User: The target is an EF-Tu/IF-2/RF-3 family GTPase from Timonella senegalensis.

Target sequence: MGWFTRRKAEAPTVPGVPFVFLVEDLFIITGRGQVFTGKVESGTIAVGQRVNVNVSGHNFPAVVSGLEKFAEKATAASAGEVVGVLLKGLDPEAVPRVTLGSDNYIDASAIKNIQITQA

Starting minibinder: QLPVDSPEEGSYLIDRMVRAVLEMLRRGERREAKRLIRATLDLIDRFQRHWSEPDFQKFLSEQRAILERYLAQ

Predicted structure:
């Protein structure tokens, strides 16, 4: 029984195919987490894939935990599609922020340079 | 009558409006920011009356609290 629990503790991942996802916006939504919205430029992105989030030349590893098309769940998206990508395991330092007093919010000027690619 | 069809779309809209408010305040555009604050608070009220999903209600309450702090300044 215990070794089944250890196996189940490992996050399942899907072997990836090459893809490029161009990020257009980023949202941090209570109850849903971080949502990267944008367009699949090439290839196919799918739930379970290990990815690299490139922010200003720095790669941050994550796993695709979900995809959303027009507020509906999806399991994959192909070139030309506009989707929201949910990630797990992303270092909080990857998210570009601006501060005003005690509040901070997403730095829209930095988002244009974010790409998500297969790891 | 609502500008979005779901709590998910509502969350994206409110998040963008609150970010716009904060950026206006950071740039010193106080009059424009307060106008947007009032519009955003009205929309939050309408969303809270229309949808009951708990995570959405919590998100909206959090955004309201941010906006009310700046409106009071």
């Amino acid at each position: 029984m215990g070794w089944f629990t250890r196996r189940k503790a490992e996050a399942p991942t899907v072997p990836g195919v090459p893809f490029v996802f161009l990020v257009e916006d980023l949202f941090i939504i209570t109850g849903r987490g971080q949502v990267f919205t944008g367009k699949v430029e090439s290839g196919t992105i799918a739930v379970g894939q290990r990815v690299n989030v490139n922010v200003s030349g720095h790669n941050f590893p994550a796993v695709v935990s979900g995809l959303e098309k027009f507020a509906e769940k999806a399991t994959a998206a192909s070139a030309g599609e506009v989707v929201g990508v949910l990630l797990k395991g992303l270092d909080p330092e990857a998210v570009p922020r601006v501060t005003l007093g005690s509040d901070n919010y997403i730095d829209a000027s930095a988002i244009k340079n974010i790409q998500i690619t297969q790891a | 009558q609502l500008p979005v069809d779901s709590p998910e779309e509502g969350s994206y809209l409110i998040d963008r409006m609150v970010r716009a408010v904060l950026e206006m305040l950071r740039r010193g555009e106080r009059r424009e920011a307060k106008r947007l604050i009032r519009a955003t608070l009205d929309l939050i009220d309408r969303f809270q009356r229309h949808w009951s999903e708990p995570d959405f209600q919590k998100f909206l309450s959090e955004q309201r609290a941010i906006l009310e702090r700046y409106l009071a300044q």

Advisor: Nothing here is measured in an assay; all structures and effects on binding are a model's predictions.

User: The first design changes the binder's Y to F at position 12, R to S at 19 and F to Y at 59. Y12 touches the target's F27, V35, R32 and E68, R19 its D25, Y105 and I106, and F59 its I29 and T30. What happens?

Advisor: It comes out far behind the start in the prediction, with no reliable pose. Losing the salt bridge from R19 to target D25 may matter, but the replacements cannot be separated.

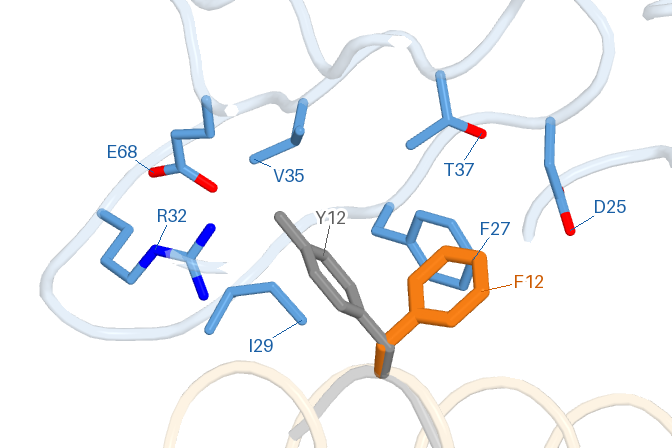
Y to F at position 12, laid onto the earlier pose near F27, R32 and E68, with the old side chain gray, the new orange and target residues blue. Only one of the repeated predictions is pictured each time, with dashes for its possible hydrogen bonds; only those that persist from model to model count as bonds in the text.

User: What about D to Q at position 15, which rests against target F27?

Advisor: This is far superior by the score and becomes the current lead. Q15 keeps that contact and hydrogen-bonds to the backbone of target I28, while binder R19 gains a bond to the backbone of target L26. The longer, neutral amide probably suits this strand because it can donate a hydrogen bond.

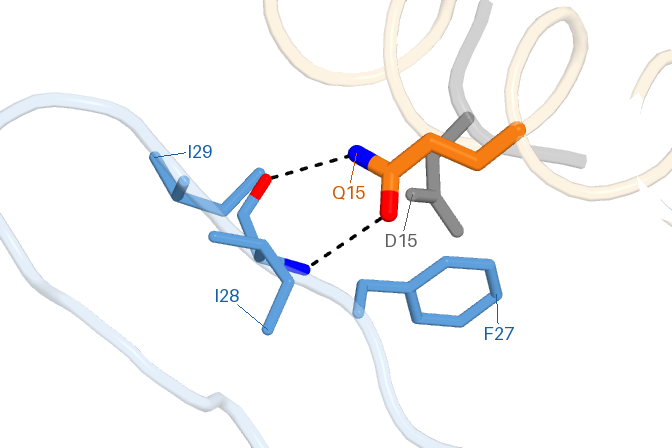
D to Q at position 15, with target F27, I28 and I29.

User: Next come Y to V at position 12, R to M at 19 and I to R at 66. Y12 now touches target F27 and I29, R19 holds D25, L26, Y105 and I106, and I66 grazes D103.

Advisor: The design is far less likely to bind than the current lead, by the model. Its placement is uncertain, so contacts cannot assign blame.

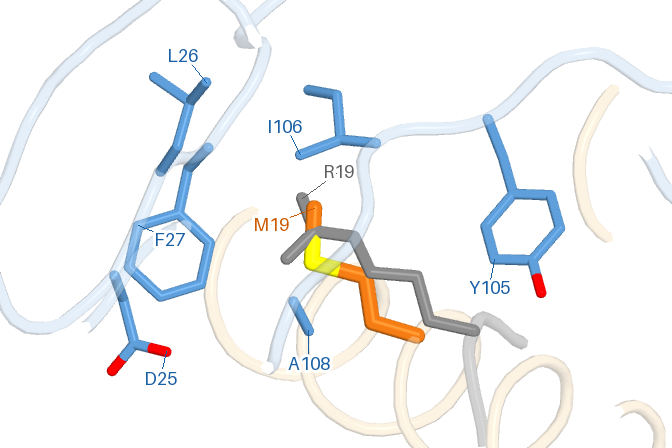
R to M at position 19, near target D25, L26 and Y105.

User: And Y to M at position 12, F to H at 59 and Y to R at 70? Y12 lies on target F27 and I29, F59 has no stable partner here, and Y70 hydrogen-bonds to D103 and the L100 backbone.

Advisor: That comes out ahead in the prediction, and all three carry forward. M12 rests on target F27, H59 has no consistent contact, and R70 keeps the backbone bond while forming a salt bridge with target D103. No single replacement can claim the gain.

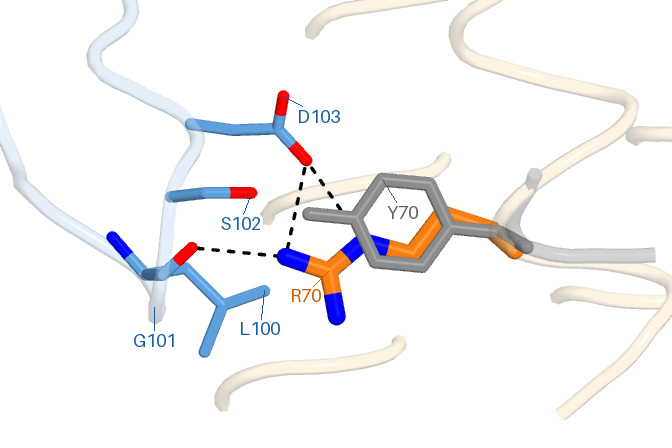
Y to R at position 70, beside target L100 and D103.

User: Consider R to D at position 19, R to A at 26 and R to Q at 69. These arginines contact target D25, L100 and D103, respectively.

Advisor: By the score it is far inferior, and no dependable pose emerges. Two salt-bridging side chains disappear, and D19 may repel target D25.

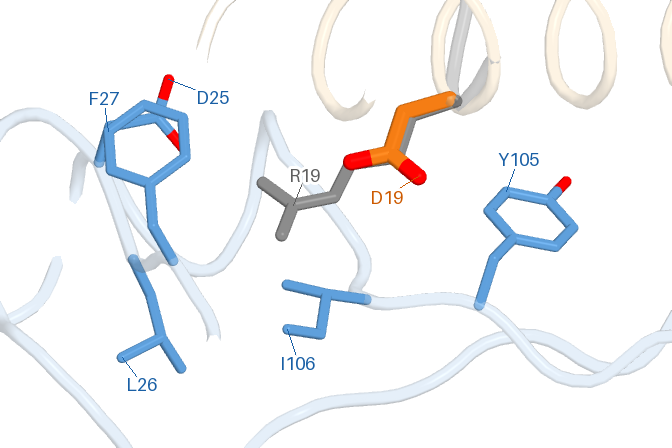
R to D at position 19, laid onto the earlier pose near target D25 and L26.

User: What does R to M at position 19 do alone? R19 pairs with target D25, bonds to the L26 backbone and touches I106.

Advisor: The design falls far behind in the prediction and cannot be placed reliably. Methionine offers length but neither charge nor a side-chain hydrogen-bond donor, suggesting that the polar tip of R19 anchors the interface.

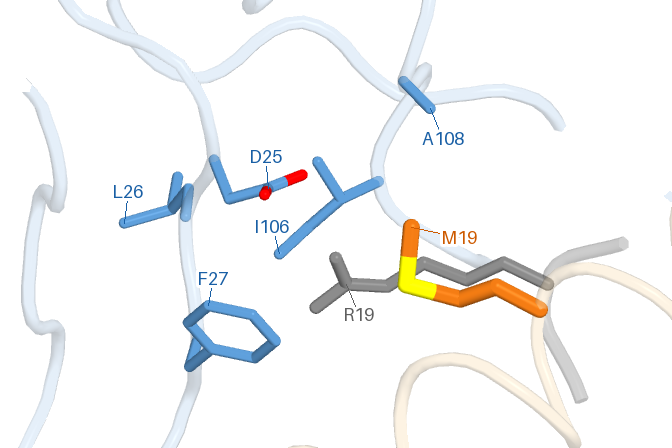
R to M at position 19, with target D25, L26 and I106.

User: Take M to Y at position 12, R to K at 64 and R to Y at 70. M12 touches target F27, R64 has no lasting contact, and R70 engages L100 and D103.

Advisor: By the model, this is less likely to bind than the current lead. Y12 touches target F27 and I29, K64 finds no regular partner, and Y70 trades the salt bridge for a hydrogen bond. The contacts do not single out a cause.

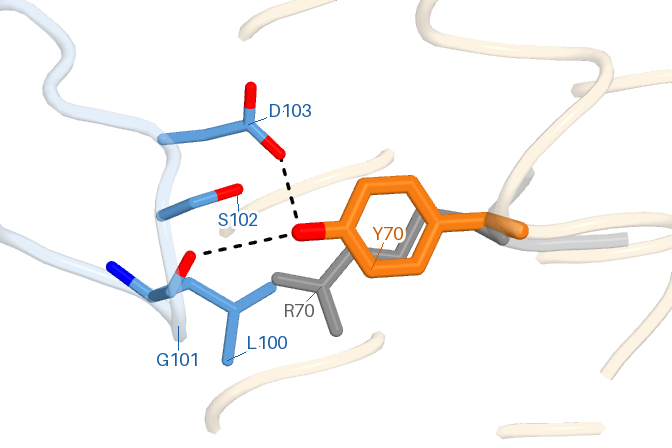
R to Y at position 70, near target L100 and D103.

User: How about R to M at position 69, which forms a salt bridge with target D103?

Advisor: It is inferior by the score. M69 only brushes target S102, so the lost charge pair is the likely cost.

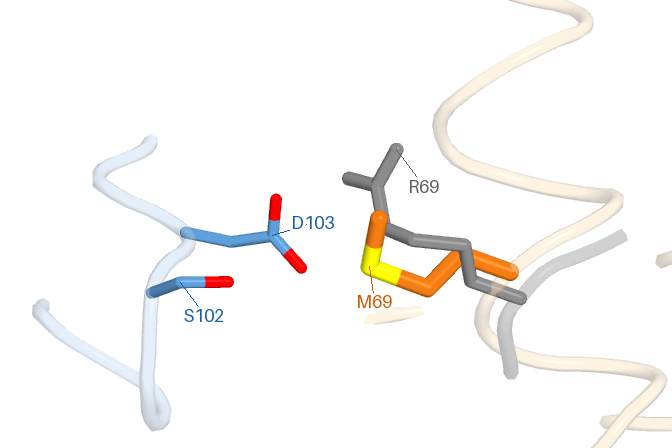
R to M at position 69, beside target S102 and D103.

User: And E to L at position 8? E8 pairs with target R32 but sits near the like-charged E68.

Advisor: The design comes out ahead in the prediction and becomes the current lead. L8 nestles against target I29, R32 and E68, and binder S11, D55 and K58 gain contacts along target I29 to G31. Added packing and relief from repulsion apparently outweigh the salt bridge.

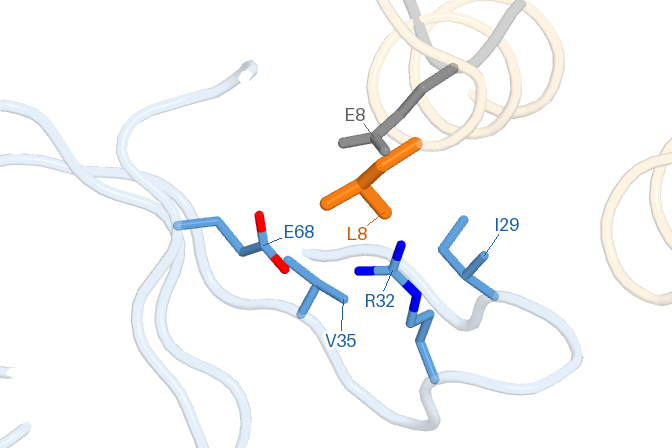
E to L at position 8, among target I29, R32 and E68.

User: What follows from R to Y at position 26, which leans on target L100?

Advisor: Binding is less likely, by the model. Y26 still touches L100, but binder E23 loses its hydrogen bond to target Y105, and binder R70 its packing on L100. The ring may unsettle its neighbors.

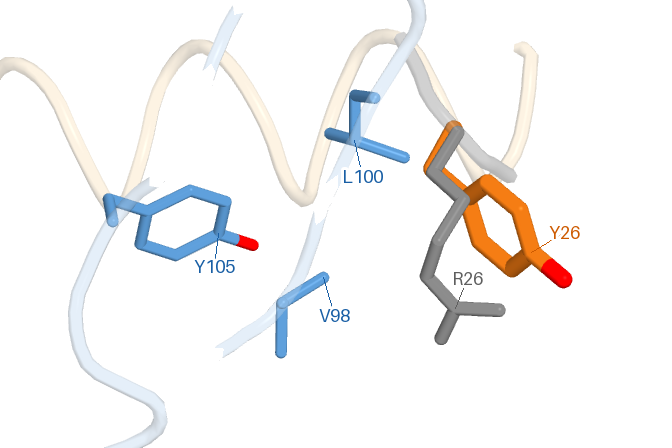
R to Y at position 26, with target V98, L100 and Y105.

User: Suppose the only replacement is R to Y at position 70, where R70 holds target D103 and the L100 backbone.

Advisor: It is about level by the score, so R70 stays. Y70 hydrogen-bonds to both partners, suggesting that charge is optional here. The earlier setback involving Y70 may therefore stem from position 12 or 64, although that design still had E8.

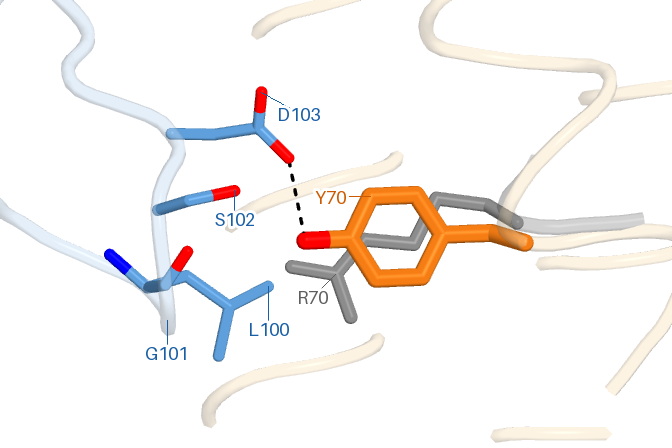
R to Y at position 70, with target L100 through D103.

User: And R to W at position 70, starting from those same contacts?

Advisor: That lands far behind in the prediction. W70 touches target L100 and bonds to D103, but misses the backbone bond that both arginine and tyrosine make. Binder L22 and E23 also lose target Y105, so the bulky ring probably shifts this end of the interface.

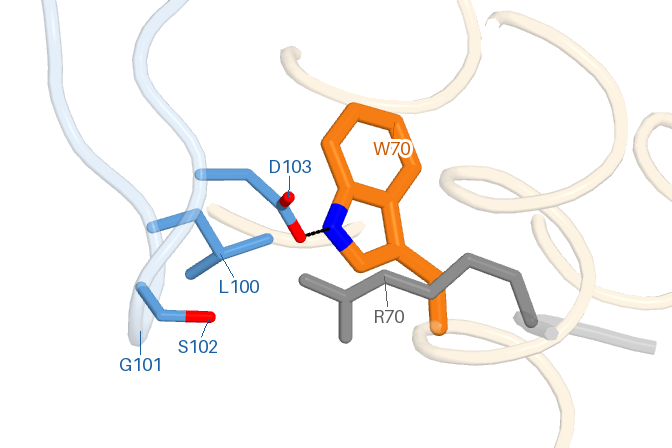
R to W at position 70, beside target L100 and D103.

User: Next are M to I at position 12, Q to W at 15 and L to A at 22. M12 covers target F27 and I29, Q15 contacts F27 and the I28 backbone, and L22 touches D103 and Y105.

Advisor: The combination is far inferior by the score, with no trustworthy pose. Losing the glutamine's bond, crowding the strand or shrinking L22 could each contribute.

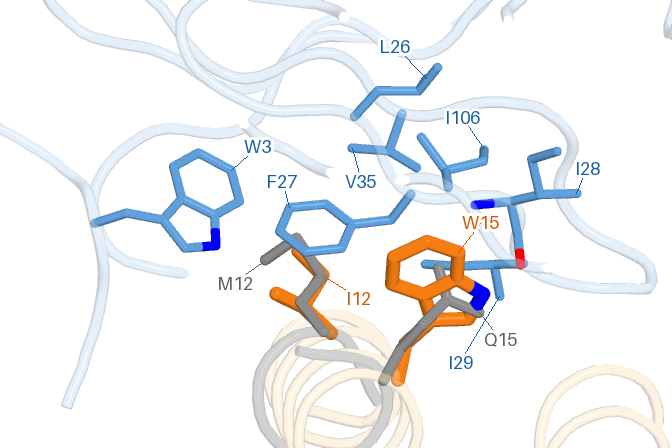
Q to W at position 15 and M to I at 12, near target F27, I28 and I29.

User: What of E to Y at position 23, E to W at 62 and R to Y at 70? E23 hydrogen-bonds to target Y105, E62 to T30, and R70 engages L100 and D103.

Advisor: This design is much less likely to bind, by the model. Y23 only skims target Y105, W62 has no stable partner, and Y70 bonds as before. Since Y70 alone makes little difference, suspicion falls on the two lost glutamate bonds.

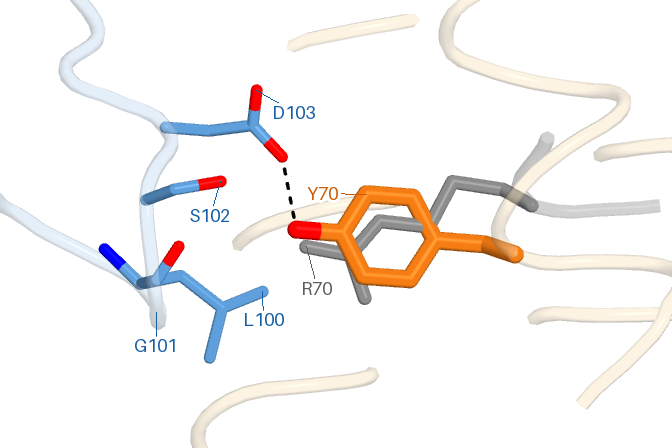
R to Y at position 70, facing target L100 and D103.

User: How does M to W at position 12 fare? M12 sits on target F27 and I29.

Advisor: It comes out far behind in the prediction. W12 keeps both contacts and reaches target T37, but binder L8 loses target I29. The large ring may disturb the packing beside it.

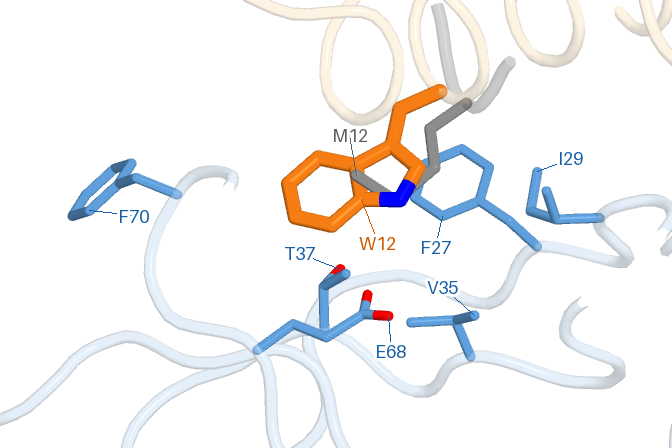
M to W at position 12, with target F27, I29 and T37.

User: And S to R at position 11, which touches target I29?

Advisor: By the score, the design is far inferior. R11 still meets I29, but binder L8, D55 and K58 lose target R32, G31 and T30, respectively. A long, charged side chain may push that loop away.

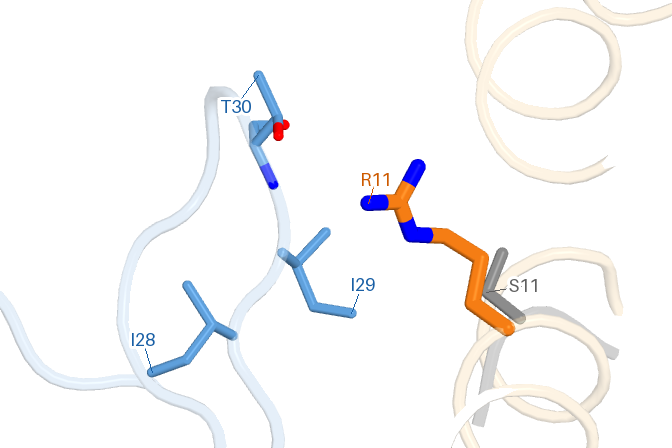
S to R at position 11, near target I28, I29 and T30.

User: Consider S to Y at position 11, R to E at 26 and R to S at 69. The old residues contact target I29, L100 and D103, in that order.

Advisor: The model makes binding far less likely and offers no convincing pose. Added bulk at 11, reversed charge at 26 and the lost salt bridge at 69 are all plausible causes.

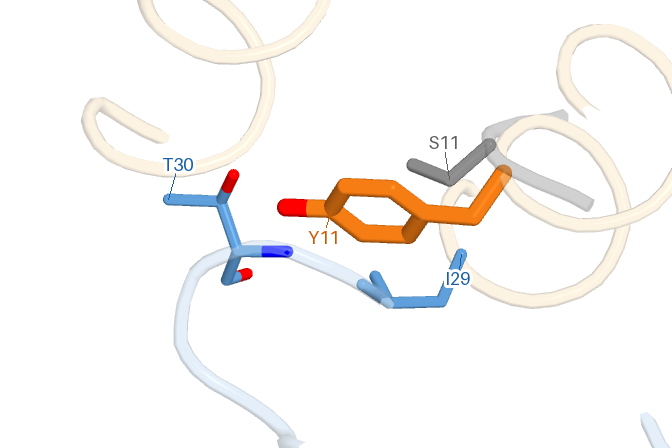
S to Y at position 11, laid onto the earlier pose beside target I29 and T30.

User: What about S to L at position 11, R to Y at 16 and D to L at 55? S11 touches target I29, R16 pairs with D25 and lies on F27, and D55 meets G31.

Advisor: It comes out behind in the prediction. L11 keeps target I29, but Y16 only grazes D25 and F27, and L55 scarcely reaches T30 and G31. The missing salt bridge may contribute, though it is not isolated.

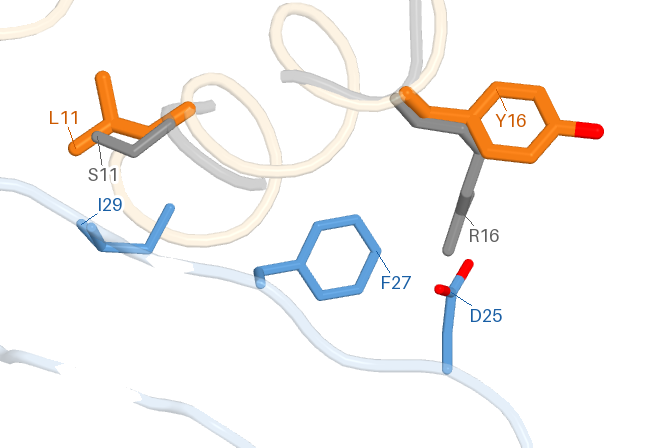
R to Y at position 16 and S to L at 11, with target D25, F27 and I29.

User: Which design is best overall, and what does this target want?

Advisor: The best carries L8, M12, Q15, H59 and R70, and is far superior to the start by the score. Its sequence is: QLPVDSPLEGSMLIQRMVRAVLEMLRRGERREAKRLIRATLDLIDRFQRHWSEPDFQKHLSEQRAILERRLAQ

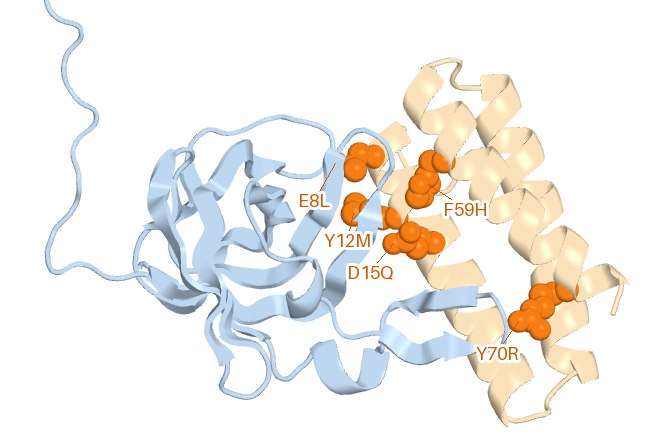
The final complex, with the target pale blue, the binder pale orange and side chains differing from the start as orange spheres.

Along the target's strand from D25 to I29, the predictions favor binder R19 for its salt bridge and backbone bond, and Q15 as a neutral hydrogen-bond donor. R16 also pairs with target D25, though its value is less certain. Nearby, they favor leucine at 8, methionine at 12 and probably a small residue at 11. Binder H59 and E62 hydrogen-bond to target T30 in the final model, but neither is tested alone.

Around target L100, D103 and Y105, they favor arginine at 26 and 69, arginine or tyrosine at 70, and tentatively keeping L22 and E23. They argue against removing the positive charge at 19 or 69, glutamate at 8 beside target E68, arginine at 11, tyrosine at 26, and tryptophan at 12 or 70.